A phenylalanine on a short helical stretch, with an isoleucine nearby and acidic side chains on either side, was the landmark of this site. It belonged to a carrier domain-containing protein from Oxalobacteraceae, of which the sequence below may be a single domain.

Target sequence: MSDFNNRAALEQKIADILRKLLMIEDDIVLDVKADLVGQIGLDSIEAFDAVATLHEILGESIPTTFNPKASNSIDLLSTYIFQQFGDTGVGKILAVDIDELNMADADDSL

The starting design was an arginine-rich minibinder of 84 residues in three helices.

Starting sequence: PDERDEYREALRELLELIREIRRALRRGGLDQARPLMDRAWDLYWEIRRRFDADDEFVDEAIRLMRVLRKAWRRFRKRIRRRRR

Here is the predicted structure of the unmutated complex.
Amino acid sequence: MSDFNNRAALEQKIADILRKLLMIEDDIVLDVKADLVGQIGLDSIEAFDAVATLHEILGESIPTTFNPKASNSIDLLSTYIFQQFGDTGVGKILAVDIDELNMADADDSL
Amino acid sequence: PDERDEYREALRELLELIREIRRALRRGGLDQARPLMDRAWDLYWEIRRRFDADDEFVDEAIRLMRVLRKAWRRFRKRIRRRRR
Repeated sequence: MSDFNNRAALEQKIADILRKLLMIEDDIVLDVKADLVGQIGLDSIEAFDAVATLHEILGESIPTTFNPKASNSIDLLSTYIFQQFGDTGVGKILAVDIDELNMADADDSL
Repeated sequence: PDERDEYREALRELLELIREIRRALRRGGLDQARPLMDRAWDLYWEIRRRFDADDEFVDEAIRLMRVLRKAWRRFRKRIRRRRR
């Protein structure tokens, strides 16, 4: 077993999740190391959407120690997942079915 | 001032900001909404970073951000934007 294969697979899976959430066209290449703001114009609520979705897949709350800079790139998100949740969390992300991602109709009462 | 009062005031500020963003999005005003969304993001993480975790306040901040997230997703679906 090679952790390099899991890291690359995780990076690709996070890219696929972002494509689904943000409706990114299939012909746009996402550079895993490049800043997402510069690359695709990621705004702050889109960053929160991605972070929240990843934690929903993991079945975990966003930790109070979460550093928002971890959402600056796919590479940083991948590092965060490995560091915070280990191989178990990586496995949960890798197992997700992109077509079943929750596009949430949750109650929005204030 | 009481630490809990500071938490409540910060949450009140976030709620009001989310209401303002929802109004802007209903008007189709993405340009008006975008700087407000940036402020909501910064305020949310400032709340999470600066205050000791009290599950009640953390849960409410998360709930408010989920309300904003839903409003944003509805807006995006309504105008059908593809990222280039």

All structures and effects here were computed, by comparing predicted interfaces, and none was measured.

At the start, the binder's second and third helices covered the target's Ile45 and Phe48. The third also presented arginines to the target's Glu46, Asp49 and Glu56, and its far end reached the loop around the target's Met23. The target's acidic tail, ending in Leu110, lay against the first and third helices. Each variant made one substitution in the binder and was compared with the best design so far.

In this binder, p.Arg76Leu was predicted to reduce binding. Arg76, on the third helix, had hydrogen-bonded to the backbone of the target's Leu21, packed against Met23 and formed a salt bridge with Asp49. Leucine only grazed Leu21 and Met23. The position probably needed a long side chain with a tip able to donate hydrogen bonds in several directions, and arginine stayed.

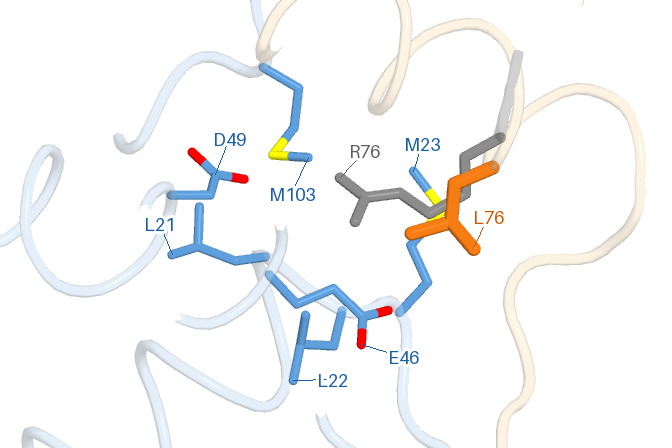
The p.Arg76Leu site near the target's Leu21, Met23 and Asp49, with the old side chain in gray, the new one in orange and target residues in blue. Here and below, any dashes link polar atoms that lie close in one sampled model; the text follows the consensus of the predictions, so the two can differ.

For this binder, p.Val58Leu was predicted to be roughly binding-neutral. Neither side chain at this third-helix position made steady contact with the target, so the extra carbon presumably had little to act on. Elsewhere, the binder's Arg22 gained a hydrogen bond to the backbone of the target's Asp108, while its Arg69 lost one to the target's Thr53. Valine was retained.

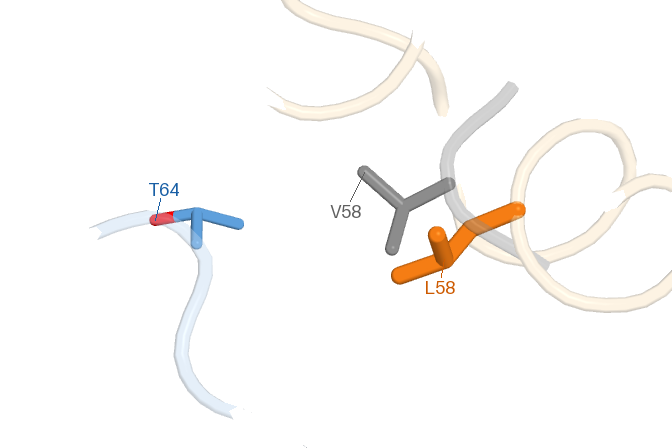
The p.Val58Leu site and the target's Thr64.

What was modeled next was p.Lys77Asn, and it appeared to enhance binding to the target. Lys77, on the third helix, had lacked a steady partner, whereas asparagine hydrogen-bonded to the backbone of Met103 in the target's tail. The binder's Arg73 and Arg76 also gained backbone hydrogen bonds, to the target's Ala104 and Met103 respectively. A short amide suits an exposed backbone, and it may have helped settle the tail beside the helix. The substitution was carried forward.

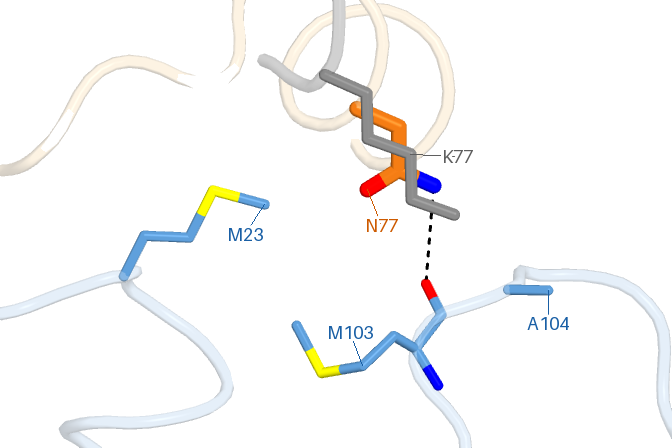
The p.Lys77Asn site with the target's Met23, Met103 and Ala104.

The predicted effect of p.Arg80Met on binding was negative. Arg80, late in the third helix, had only brushed the target's Met23, and methionine made no steady contact. The clearer losses were further along, where the binder's Arg82 left the target's Glu25 and its Arg83 lost a backbone-to-backbone hydrogen bond with Met23. Arg80 may have helped position this end of the binder, and it was kept.

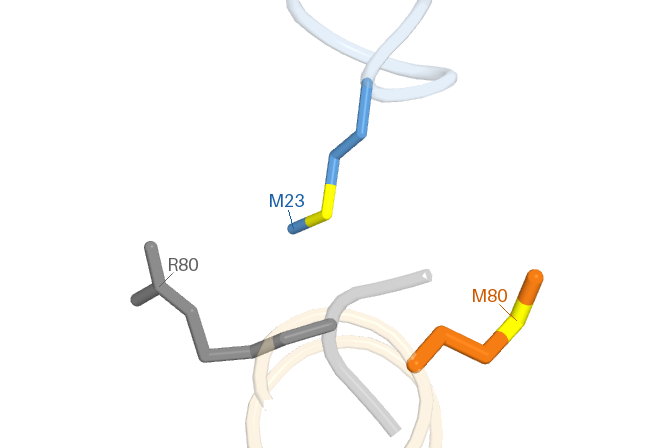
The p.Arg80Met site beside the target's Met23.

With p.Arg83Ala, predicted target engagement was reduced. Arg83, in the binder's terminal loop, had packed on the target's Ile24 and Ile40, hydrogen-bonded to the backbone at Met23, Ile40 and Gly41, and paired with Glu46. Alanine held none of these contacts, and the binder's Arg82 also lost its packing. A methyl group offers neither reach nor charge, so the end of the chain probably lost an anchor. The variant was discarded.

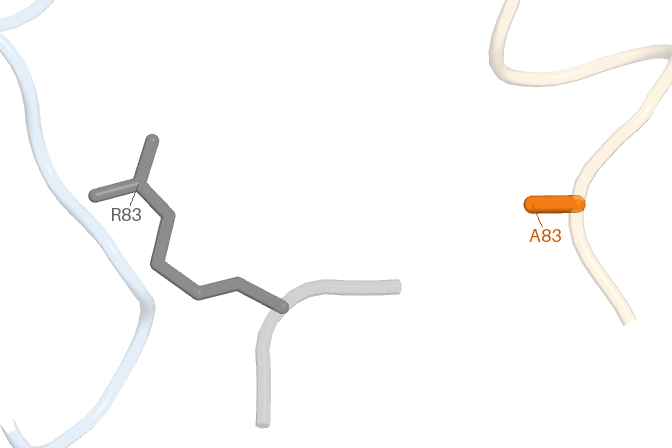
The p.Arg83Ala site, with the old binder laid onto the new pose and no target residue close enough to draw.

In this binder, p.Arg69Ile was predicted to reduce binding sharply. From the middle of the third helix, Arg69 had packed against the target's Phe48, Asp49 and Ala52, formed salt bridges with Asp49 and Glu56, and hydrogen-bonded to Thr53. With isoleucine, the complex could not be modeled reliably, so no new contacts could be read. Arginine's nonpolar stem and charged tip seemed to fit this mixed surface in a way that a branched hydrocarbon could not. Arg69 remained.

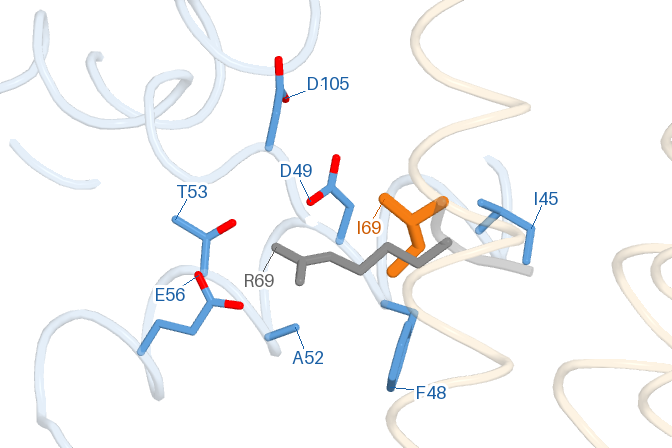
The p.Arg69Ile site with the target's Phe48, Asp49, Ala52, Thr53 and Glu56.

For this binder, p.Arg76Lys was predicted to hinder binding. By now Arg76 bonded to the backbone of the target's Met103 as well as Leu21, besides contacting Met23 and Asp49. Lysine kept the charge but made no steady contact, and the binder's Asn77 lost its own bond to Met103. Taken with the leucine variant, this suggested that the broad guanidinium group mattered beyond its charge. Lysine was not adopted.

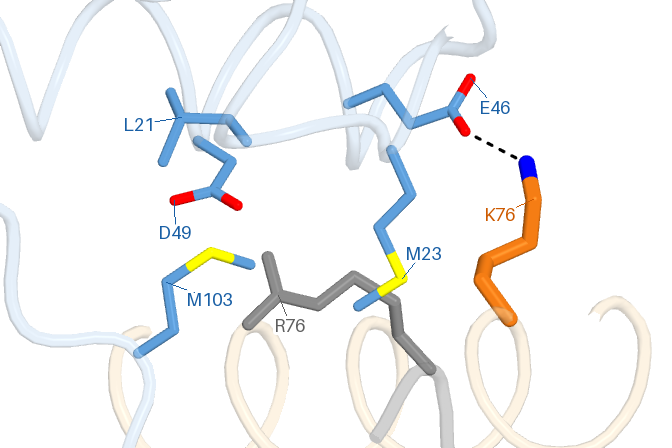
The p.Arg76Lys site with the target's Leu21, Met23, Asp49 and Met103.

The next substitution modeled was p.Arg82Gln, and it appeared to impair binding severely. Arg82, at the end of the third helix, had packed against the target's Glu25, and glutamine found no steady partner. The binder's distant Arg48 also lost contact with the target's Pro63 and Thor64-containing loop segment. Removing a positive charge near a glutamate could have contributed, but the local contacts did not explain so large a drop. Arginine stayed.

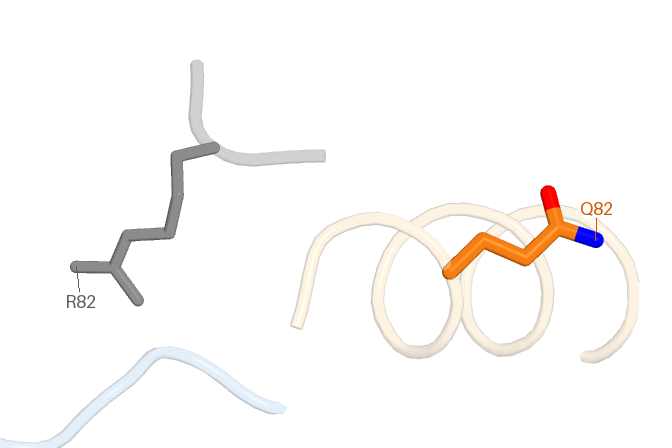
The p.Arg82Gln site, with the old binder laid onto the new pose and no target residue near enough to show.

The predicted effect of p.Trp41His on binding was strongly positive. Trp41, on the second helix, had packed against the target's Ser44, Phe48 and Pro68. Histidine kept only Phe48, and the pose shifted. The binder's Trp45 left the target's Phe66 and Pro68 and came onto Phe48, while its Leu15 and Arg22 picked up the target's Leu110. The smaller ring may have let the helix seat itself better around Phe48, even though that residue itself touched less. This variant became the best design so far.

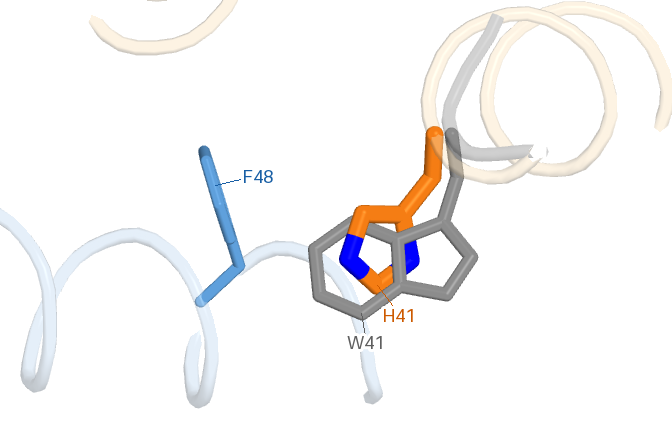
The p.Trp41His site and the target's Phe48, with the old binder laid onto the new pose.

With p.Arg69Ala, predicted engagement fell relative to that new design. Alanine still packed against the target's Asp49, but the salt bridges and the contacts with Phe48, Ala52 and Thr53 were gone. The binder's His41 and Trp45 also came off Phe48, suggesting that Arg69 helped hold the whole arrangement. The penalty was milder than for isoleucine, perhaps because alanine was easier to accommodate, although the two were tested in different backgrounds. Alanine was set aside.

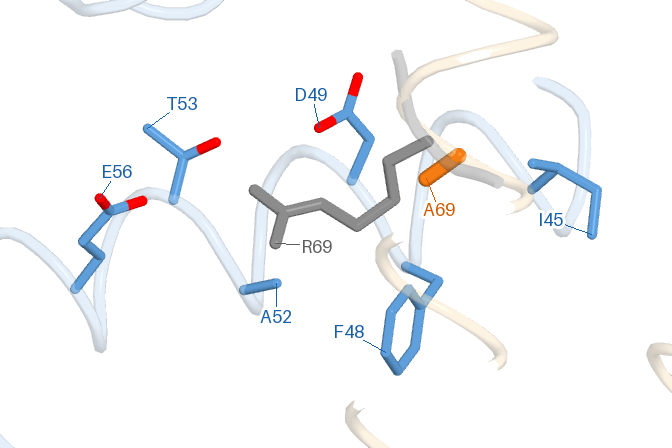
The p.Arg69Ala site with the target's Phe48, Asp49, Thr53 and Glu56.

In this binder, p.Arg63Ile was predicted to weaken binding. Arg63, on the third helix, had hydrogen-bonded to the backbone of Ser109 in the target's tail. Isoleucine has no side-chain donor and made no steady contact. The binder's neighboring Leu64 gained packing on the target's Leu110, but this apparently did not make up for the lost polar link. Arg63 was kept.

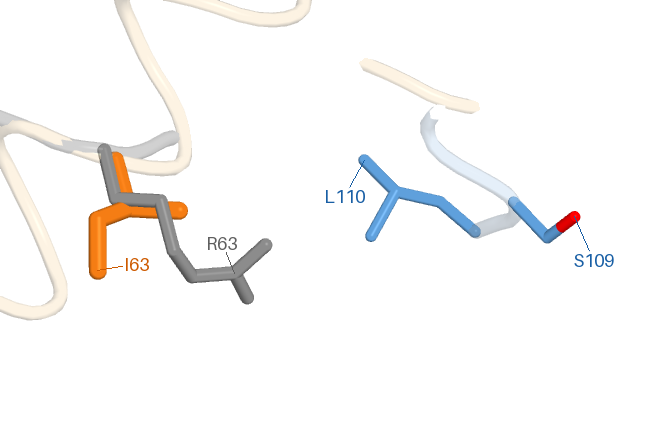
The p.Arg63Ile site with the target's Ser109 and Leu110.

For this binder, p.Arg22Lys was predicted to be about binding-neutral. Arg22, on the first helix, had formed a salt bridge with the target's Asp107 and packed on Leu110, whereas lysine only skimmed Asp108 and Leu110. Those contacts at the tip of the tail seemed to count for little, at least while the positive charge remained. With no clear gain, the design was left unchanged.

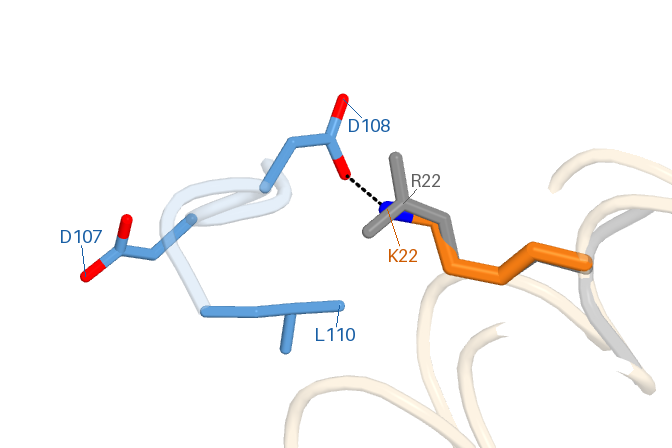
The p.Arg22Lys site with the target's Asp107, Asp108 and Leu110.

When p.Arg69Glu was modeled, it appeared to impair binding greatly. No trustworthy pose emerged to replace the one in which Arg69 linked the target's Asp49, Thr53 and Glu56. Glutamate would have brought a negative charge to an already acidic patch, probably adding repulsion to the loss of arginine's contacts. The variant was dropped.

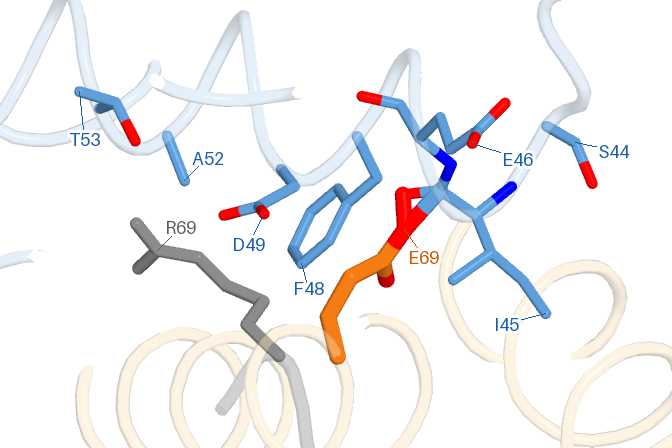
The p.Arg69Glu site with the target's Glu46, Phe48, Asp49 and Thr53.

The predicted effect of p.Trp72Tyr on binding was positive. Trp72, on the third helix, had packed against the target's Ile45 and Glu46. Tyrosine preserved that packing and also reached Asp43, both packing on it and forming a hydrogen bond. The binder's His41 gained contact with the target's Ile45 as its Leu68 lost it. A ring tipped with a hydroxyl plausibly suited this border between a hydrophobic side chain and carboxylates. Tyr72 joined Asn77 and His41 in the best design so far.

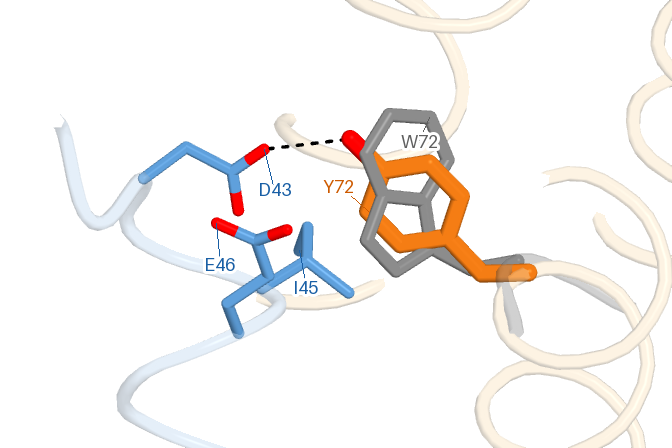
The p.Trp72Tyr site with the target's Asp43, Ile45 and Glu46.

With p.Arg66Ile, predicted target engagement was greatly reduced. Arg66, about a helical turn before Arg69, had formed a salt bridge with the target's Glu56, which isoleucine hardly touched. The binder's Arg63 and Arg74 also lost contacts with the target's tail, at Ser109 and Ala104 respectively. The charge pair probably secured this edge of the interface, so its removal was felt beyond a single contact. Arginine was retained.

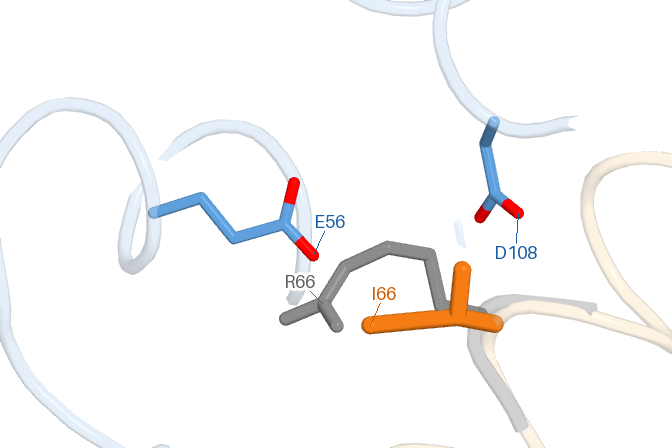
The p.Arg66Ile site with the target's Glu56 and Asp108.

In the binder now carrying Tyr72, p.Arg22Lys was again predicted to leave binding essentially unaltered. Here Arg22 had only packed on the target's Leu110, and lysine lay at the fringe of Asp107 and Leu110. Agreement across both backgrounds suggested that either basic residue would serve at this peripheral position. Arg22 stayed.

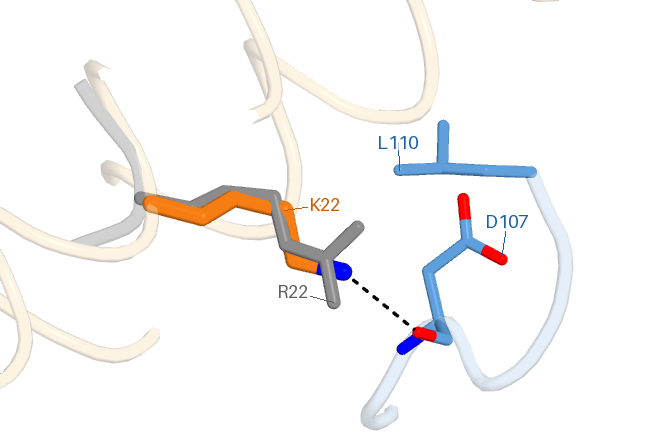
The p.Arg22Lys site with the target's Asp107 and Leu110.

For this binder, p.Asp59Arg was predicted to be close to binding-neutral. Neither residue, early in the third helix, held a steady contact with the target, and only a few contacts with the target's tail changed elsewhere. Although the target was acidic, extra positive charge without a partner seemed to offer little. The substitution was not carried forward.

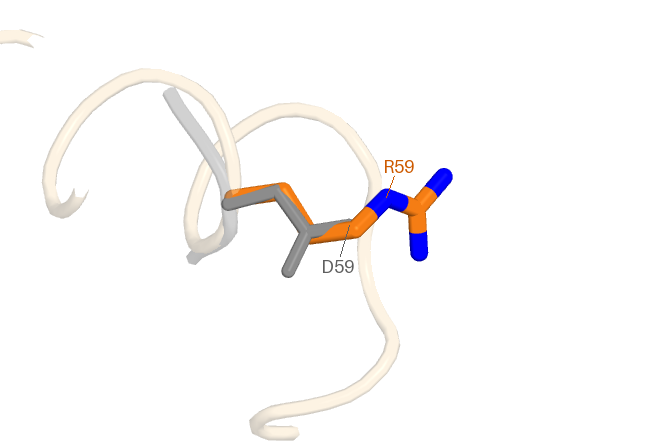
The p.Asp59Arg site, with no target residue close enough to draw.

Modeled in the Tyr72 background, p.Arg69Ala again appeared to impair binding. Alanine kept only packing on the target's Asp49, giving up arginine's salt bridges and hydrogen bond. The binder's His41 lost the target's Ile45 and Phe48, and its Trp45 moved from Phe48 toward Pro68. This recurring rearrangement supported the idea that Arg69 also steadied the second helix's packing, and the arginine remained.

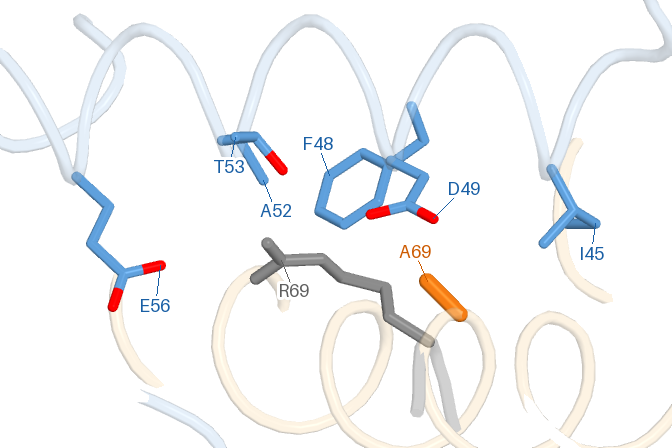
The p.Arg69Ala site with the target's Ile45, Phe48, Asp49 and Glu56.

The predicted effect of p.Asp5Glu on binding was approximately neutral. The position lay near the start of the first helix, and neither acid made steady contact with the target. Lengthening a side chain there while preserving its charge presumably changed little, and aspartate was kept.

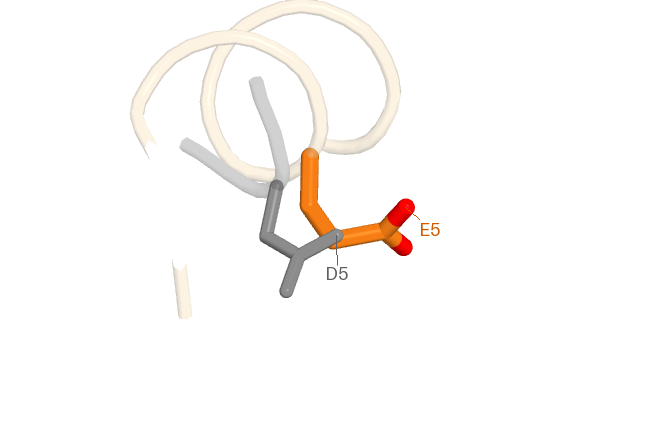
The p.Asp5Glu site, with no target residue near enough to show.

The best design overall was p.Trp41His/p.Trp72Tyr/p.Lys77Asn. Its predicted binding was far better than that of the starting design, and its interface was modeled with confidence.

Final sequence: PDERDEYREALRELLELIREIRRALRRGGLDQARPLMDRAHDLYWEIRRRFDADDEFVDEAIRLMRVLRKAYRRFRNRIRRRRR

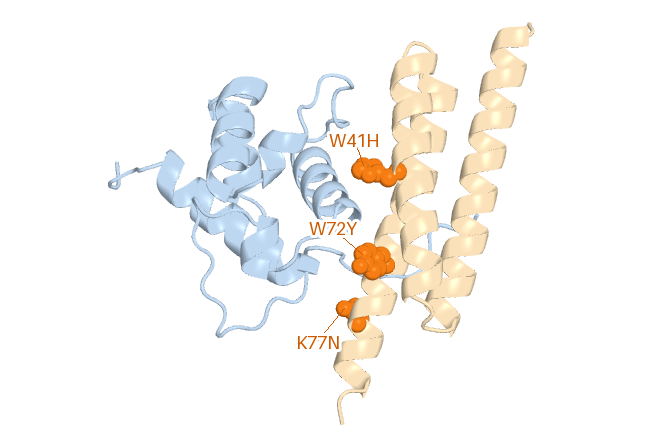
The whole final complex, with the target in pale blue, the binder in pale orange and the side chains that differ from the start as orange spheres.

Taken together, the predictions favored a snug cover for the target's Ile45 and Phe48, bordered by long basic side chains. The binder's Met37, His41, Tyr44, Trp45 and Met65 supplied much of that cover, although only position 41 among them was varied. More bulk was not necessarily better: histidine was preferred to tryptophan at 41, and at 72 so was tyrosine, whose hydroxyl could reach the target's Asp43.

The polar contacts came largely from the binder's third helix. The predictions favored arginine at 69 for the target's Asp49, Thr53 and Glu56, at 66 for Glu56, and at 63 for the tail's backbone. They also favored it at 76, which ended up bonded to the target's Leu21 and Glu46, and where even lysine fell short. Asparagine was preferred at 77, although in the final model it packed on the target's Met23 and no longer bonded to Met103. Arginines at 80, 82 and 83 were favored when tested, but the last two had no steady contacts in the final model, leaving their role uncertain.

The changes to avoid, by these predictions, were shortening or neutralizing those arginines and, especially, placing an acid or a branched hydrophobe at 69. Binder positions 5, 22, 58 and 59 tolerated the substitutions tried but offered no predicted gain.